Interviewer: What surface does this minibinder cover?

Designer: A stretch of loops on bacterial free methionine-R-sulfoxide reductase, together with a pocket lined by aromatic and acidic side chains. The structures, and each mutation's effect on binding, are computed rather than measured.

Interviewer: The target sequence is: MDATSRSASSRPYADIAARLTTSGDRASRMQAVVDALWDALHDKGVSWVGFYLHEGADELTLGPRRDKPACSPIGLHGACGKAFLSRQPLVVRDVAELGANYIACDPRDRSEVVIPVFDERGRCWGVLDVDSHEVGAFDERDVQGLRAVLAAAGL

The starting binder, our reference until something beats it, is: QRKPEDITDGMSEEDRRAYERVREAVEAGDEEELSNLSDNDLLWYEHYLKIVEAFENGRYFTR

Structure prediction before any mutation:
């Protein structure tokens, strides 16, 4: 088992999820998820955590997040857009794979994982995005861990 | 659509200074400064060029 702070197996998603509740409105629960993930993971290979919201246009708008750089709105042709449109998690091992139309908010970003979020009727209303400055920082274990964190906040 | 100078609102102060230094060198045609960029300034130079091209073609930032 790799116990280093840089691998998905070392990230404490169960402990993070234990800090969260389903109380409060959606905005406060999003903020709680972002804060809990950031506080635990910013020294474990995570450079950014945030939500992007679909509010009716061909774009996503910035929700709760930690920290900078951050931009809003973003187009649907990046990782967040792809996960939103497919309604499936997306692991991007290297942002170079996203093509020439990818215009990063943070030019240091190299990899990310994106989890779509749904309301009780199954409508996707946004995504949770987690970035790293390192190539290949995320895998399926992070997908499972982030889903557990979201579920703990009722998201 | 956003203008190039508007994009700095989301940057840290350090990042903003690097971006603006590079933008000014490009706009002035300062080939000497552009040929001697640090690794960090080179990162922002390459990023600036992508931003300008994207905005000229009506593209958004992505994440």
């Amino acid at each position: 088992m790799d116990a280093t702070s840089r691998s998905a197996s070392s990230r404490p998603y169960a402990d993070i999820a234990a800090r969260l509740t389903t109380s409060g409105d959606r905005a406060s629960r999003m903020q709680a998820v972002v804060d809990a993930l950031w506080d635990a993971l910013h020294d474990k290979g995570v450079s950014w955590v945030g939500f992007y919201l679909h509010e009716g246009a061909d774009e996503l708008t910035l929700g709760p997040r930690r920290d900078k750089p951050a931009c809003s709105p973003i187009g649907l042709h990046g990782a967040c857009g792809k996960a939103f449109l497919s309604r499936q998690p997306l692991v991007v091992r290297d942002v170079a794979e996203l093509g020439a139309n990818y215009i990063a908010c943070d030019p240091r970003d190299r990899s990310e994982v994106v989890i779509p979020v749904f309301d009780e009727r199954g409508r996707c209303w946004g995504v949770l995005d987690v970035d790293s400055h390192e190539v290949g920082a995320f895998d399926e274990r992070d997908v499972q861990g982030l889903r557990a964190v979201l579920a703990a906040a009722g998201l | 659509q956003r203008k190039p100078e508007d994009i700095t609102d989301g940057m840290s102060e350090e990042d903003r200074r690097a971006y603006e230094r590079v933008r000014e060198a490009v706009e002035a045609g300062d080939e000497e400064e552009l040929s001697n960029l640090s690794d960090n300034d080179l990162l922002w130079y390459e990023h600036y060029l992508k931003i300008v091209e994207a905005f000229e073609n009506g593209r958004y930032f992505t994440r």

What happens with binder mutations D15Y and R63K?

Designer: Predicted binding is weaker. In the reference, binder Asp15 forms a salt bridge with target Arg108, while the binder's terminal Arg63 pairs with target Asp109, Asp129 and Asp131. The variant cannot be placed reliably, so disruption of those bridges is only a guess.

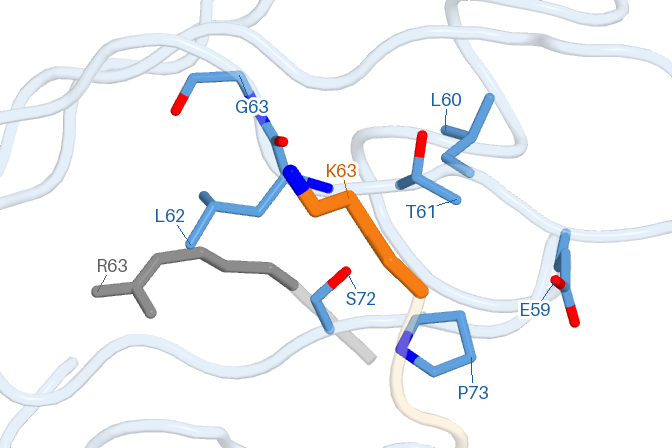
R63K is overlaid on the reference pose near target Glu59, Leu62 and Pro73, with the old side chain gray, the new orange and target residues blue. In every panel, a dashed line is a polar contact in that particular model; some don't hold up in repeat predictions, and the text doesn't count them.

Interviewer: What about G10D and Y60T, both in loops?

Designer: The pair is predicted to improve binding and becomes the reference. Binder Asp10 keeps glycine's backbone hydrogen bond to target Ala70, packs against that residue and adds a salt bridge to target Arg65. Binder Thr60 only grazes target Gly75, where tyrosine packed. The new charge pair is the likelier cause, though neither mutation is isolated.

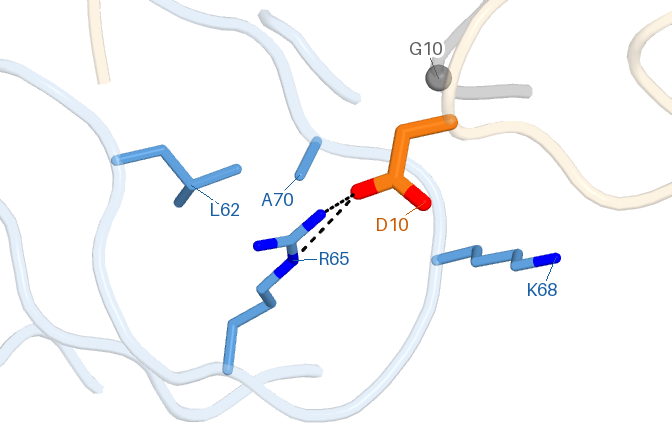
G10D is shown with target Arg65, Lys68 and Ala70.

Interviewer: And R59L with F61L, in the binder's tail?

Designer: The modelled interaction gets stronger, and both carry forward. Binder Leu59 still rests on target Asn101 but loses arginine's hydrogen bond to the Ala100 backbone. Binder Leu61 keeps phenylalanine's contacts with target Cys71 and Ile103, while backbone bonding with target Gly75 shifts to binder Thr62. The tail may settle better, but the contacts offer no clear reason.

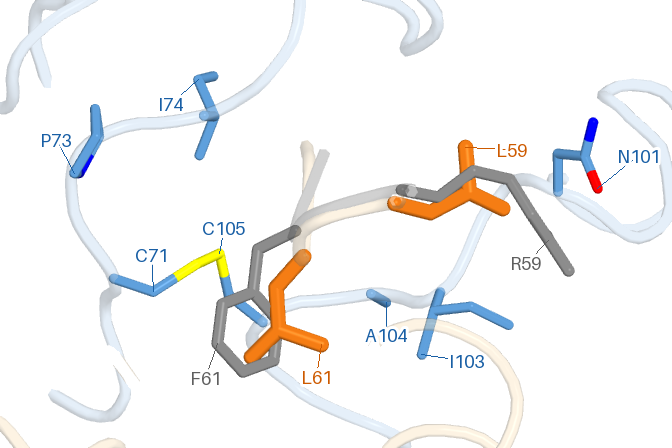
F61L and R59L appear beside target Cys71, Asn101 and Ile103.

Interviewer: How do T62Y and R63M fare?

Designer: They make a far poorer predicted binder. Binder Met63 still touches target Tyr52 and Cys105 but, being neutral, loses the aspartate salt bridges. Binder Tyr62 loses threonine's hydrogen bonds to target Gly75 and Cys105. Either loss could matter.

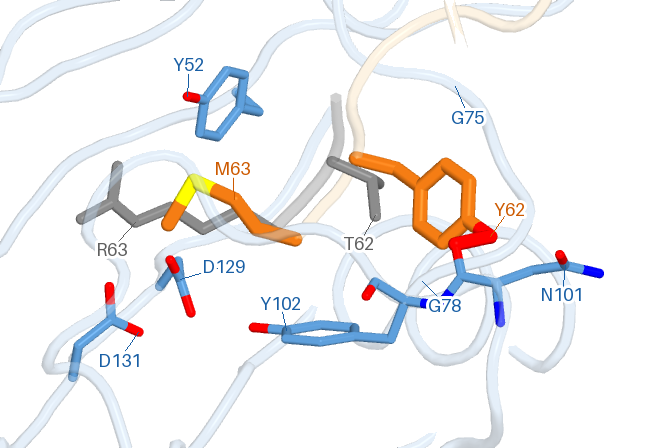
R63M and T62Y are drawn with target Tyr52, Gly75, Asp129 and Asp131.

Interviewer: What of D15N and A54L, in the first and third helices?

Designer: Predicted binding is much weaker. Binder Leu54 packs against target Ile103, which alanine hardly reaches, but neutral Asn15 gives up the salt bridge to target Arg108. The lost charge pair plausibly outweighs the added packing.

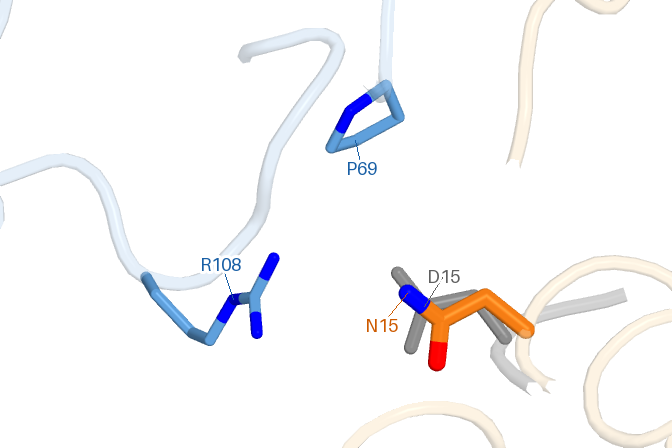
D15N is shown near target Pro69 and Arg108.

Interviewer: And the loop mutation S12D alone?

Designer: Predicted binding is essentially unchanged, so the reference stays. Serine and aspartate both merely brush target Lys68, and the added charge makes no salt bridge.

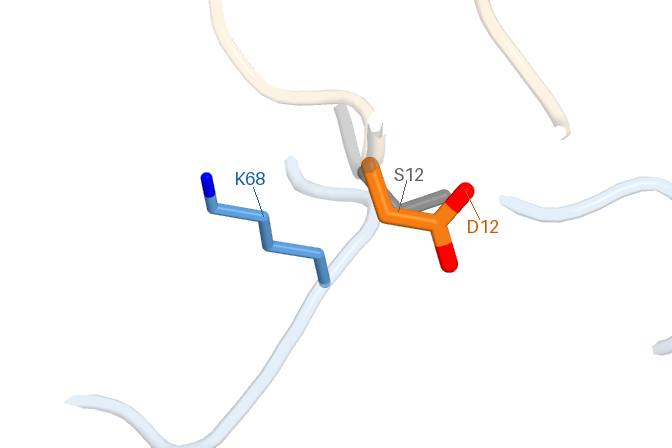
S12D appears beside target Lys68.

Interviewer: What about M11Y with S12E?

Designer: This trial is predicted to impair binding. Binder Tyr11 and Glu12 pack against target Pro69 and Lys68 respectively, which the old residues only skim, while binder His47 loses contact with target Ile103. These changes don't readily explain the result.

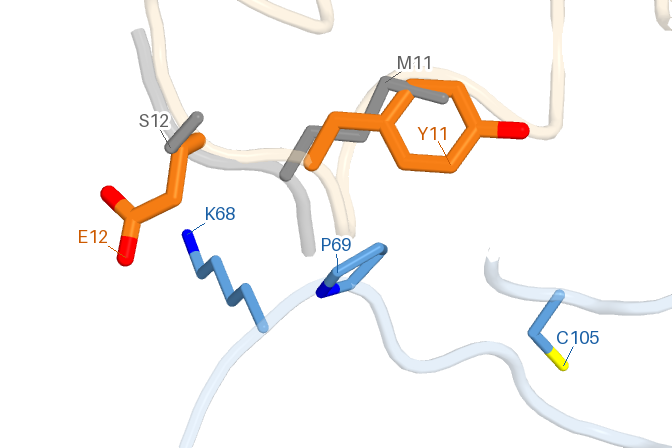
M11Y and S12E are drawn with target Lys68 and Pro69.

Interviewer: How about D10Q and R63V?

Designer: That variant is much less likely to bind, by the model. Binder Gln10 swaps the salt bridge with target Arg65 for a hydrogen bond. Short, nonpolar Val63 keeps its backbone bonds to target Ala79 and Cys80 but loses the target's aspartates and Trp48. Backbone bonding seemingly cannot make up for the missing charges.

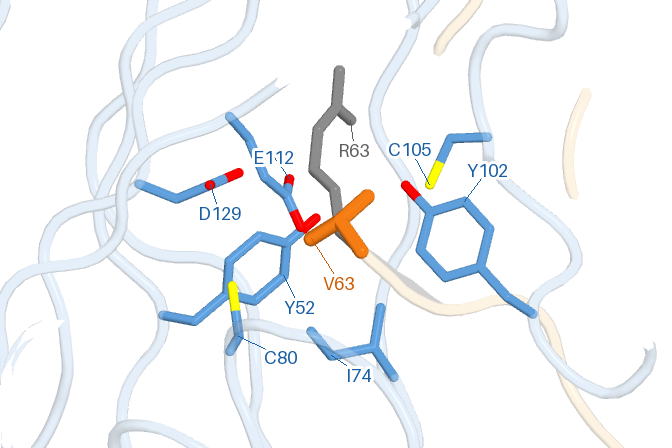
R63V is shown among target Tyr52, Cys80, Cys105 and Asp129.

Interviewer: What does L59V do?

Designer: The modelled interaction holds about steady, and leucine stays. Both side chains lie against target Asn101, suggesting that either aliphatic shape serves.

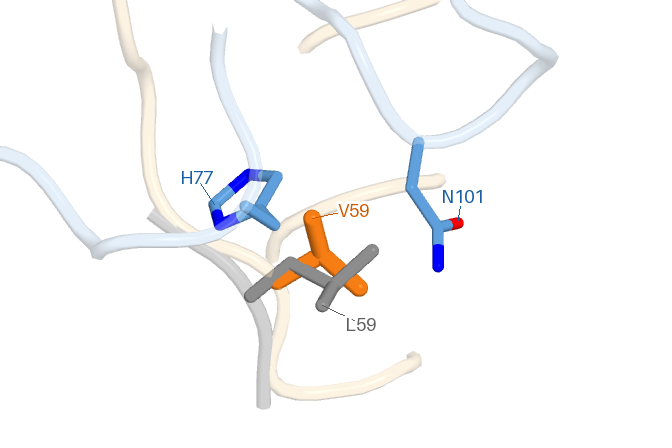
L59V appears with target His77 and Asn101.

Interviewer: And D10A with L59Q?

Designer: The modelled interaction gets far weaker. Binder Ala10 retains the contacts with target Ala70 but cannot pair with Arg65, and binder Gln59 scarcely meets target Asn101. This again hints that the acid matters, although the lost packing may contribute.

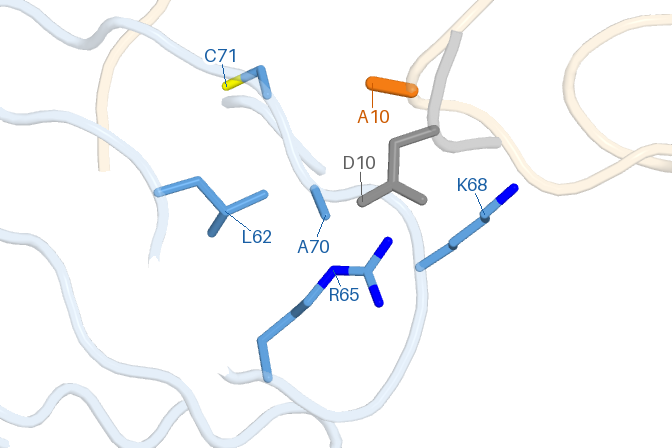
D10A is drawn near target Arg65 and Ala70.

Interviewer: What happens with N40L, in the third helix?

Designer: It gives a better predicted binder and joins the reference. Like asparagine, leucine makes only glancing contact with target Arg108, so the interface doesn't explain the gain. Leucine's greater preference for helices might steady the binder.

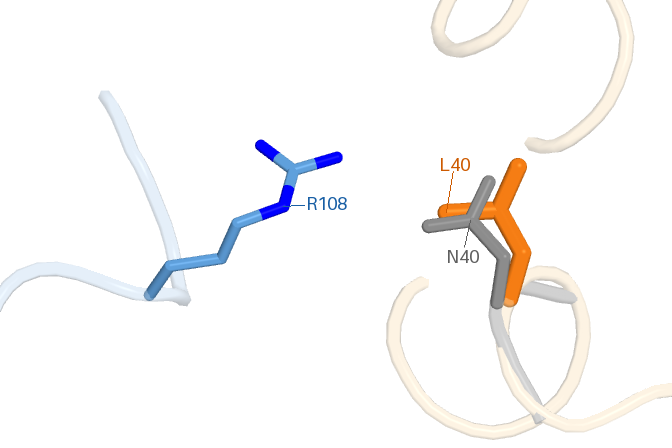
N40L is shown beside target Arg108.

Interviewer: What about D15W?

Designer: Predicted binding is far weaker. Tryptophan forfeits the salt bridge to target Arg108 and finds no lasting contact of its own. As a lone mutation, it is the clearest evidence for keeping binder Asp15, though added bulk may hurt alongside the lost charge.

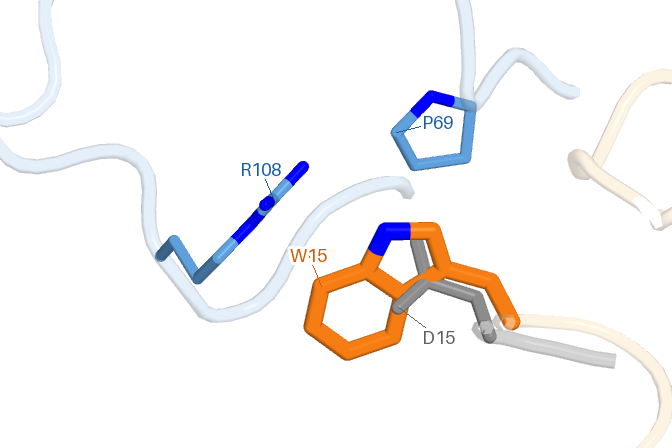
D15W appears with target Pro69 and Arg108.

Interviewer: How do T62N and R63Y compare with the reference?

Designer: They are predicted to impair binding greatly. Binder Tyr63 packs against target Trp48 and Tyr52, as arginine does, but makes no salt bridges. Binder Asn62 loses the backbone bond to target Cys105 and the packing against Tyr102. Aromatic contact alone probably doesn't satisfy this acidic pocket.

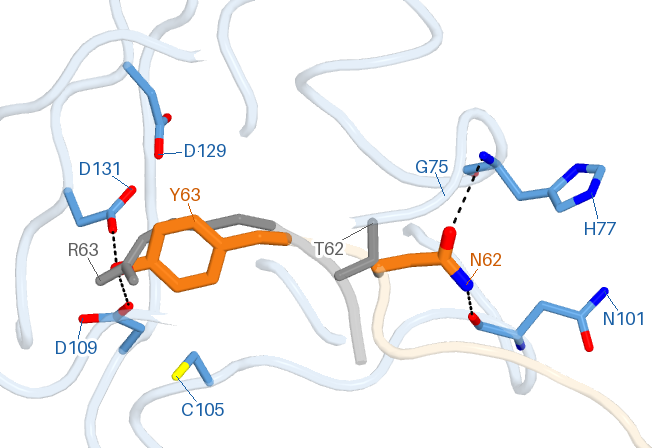
R63Y and T62N are drawn with target Cys105, Asp109, Asp129 and Asp131.

Interviewer: And D10G with L61F, restoring two starting residues?

Designer: The result is a much poorer predicted binder. Binder Phe61 adds contacts with target Ala104 and Cys105, but binder Gly10 loses the bridge to target Arg65 and the packing against Ala70. Every trial removing Asp10 so far fares badly, although always with a second mutation.

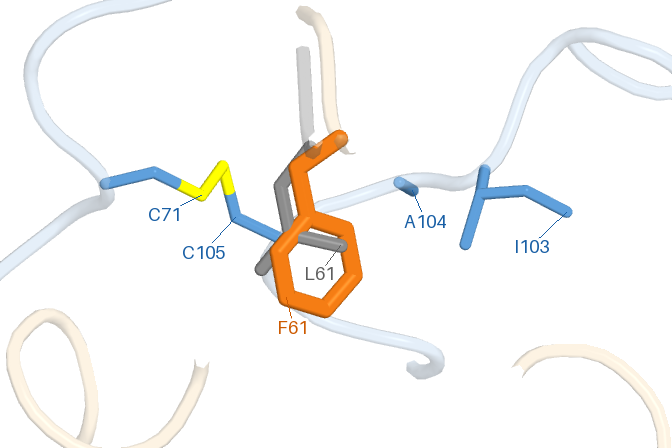
L61F is shown among target Cys71, Ile103, Ala104 and Cys105.

Interviewer: What of D15Y with A54R?

Designer: By the model, this variant is far less likely to bind. It has no dependable pose, leaving its contacts unknown. Tyrosine removes the charge that pairs with target Arg108, and arginine puts a long, charged chain where alanine lies near hydrophobic target Ile103. Either could be responsible.

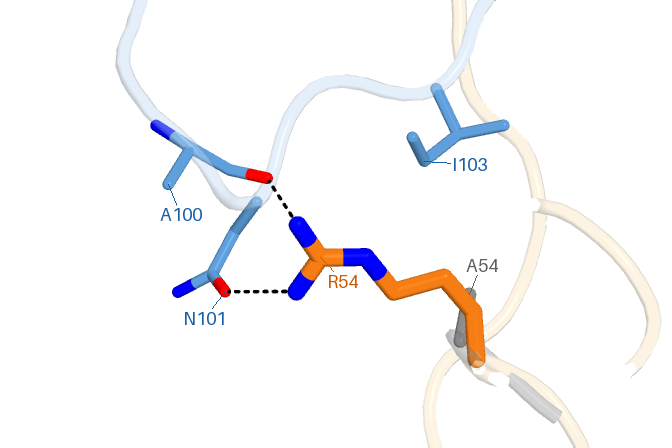
A54R appears near target Ala100, Asn101 and Ile103.

Interviewer: And R2Q with T60L?

Designer: Predicted binding is stronger, and both are kept. Binder Leu60 spreads across target Pro73, Ile74 and Gly75, whereas threonine packs only against Ile74, and binder Leu61 gains a backbone bond to target Gly75. Binder Gln2 touches target Pro73 more lightly than arginine does. Broader nonpolar packing is a plausible cause, but the mutations aren't separated.

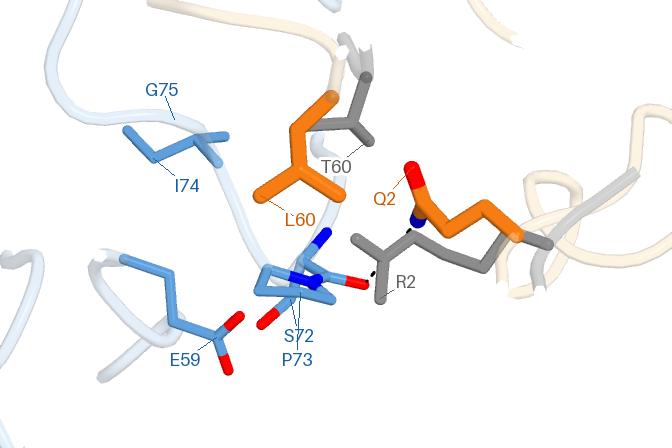
T60L and R2Q are drawn with target Ser72, Pro73, Ile74 and Gly75.

Interviewer: Which design is best overall?

Designer: The one carrying R2Q, G10D, N40L, R59L, Y60L and F61L, a far better predicted binder than the start, with a confidently modelled interface. Its sequence is: QQKPEDITDDMSEEDRRAYERVREAVEAGDEEELSNLSDLDLLWYEHYLKIVEAFENGLLLTR

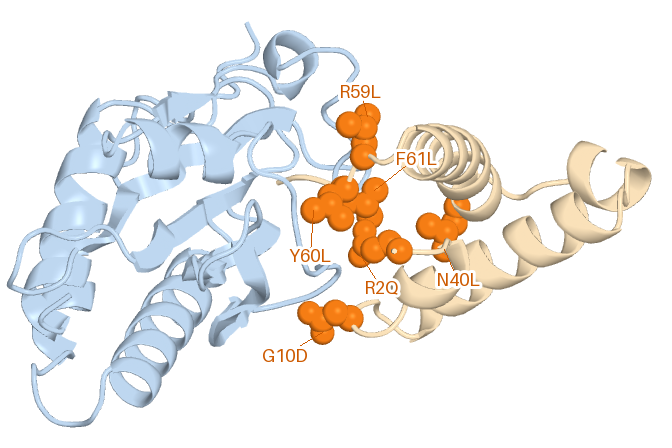
The whole final complex shows the target in pale blue and the binder in pale orange, with side chains that differ from the start as orange spheres.

Interviewer: So what does this target want from a binder?

Designer: The predictions favor matched charges: binder Arg63 in the aspartate-lined pocket, Asp15 against target Arg108 and Asp10 against target Arg65. They also favor a tail with Thr62 hydrogen bonding to the target's backbone, leucines at 60 and 61, and leucine or valine at 59. In the binder's third helix, leucine is preferred to asparagine at 40. Binder Leu43, Trp44 and His47 cover target Pro107, though no trial varies them.

The predictions argue against trading the charged anchors for neutral or bulky side chains, even when packing increases elsewhere. Most of that evidence comes from paired mutations, so it supports the overall pattern more firmly than any one residue's share.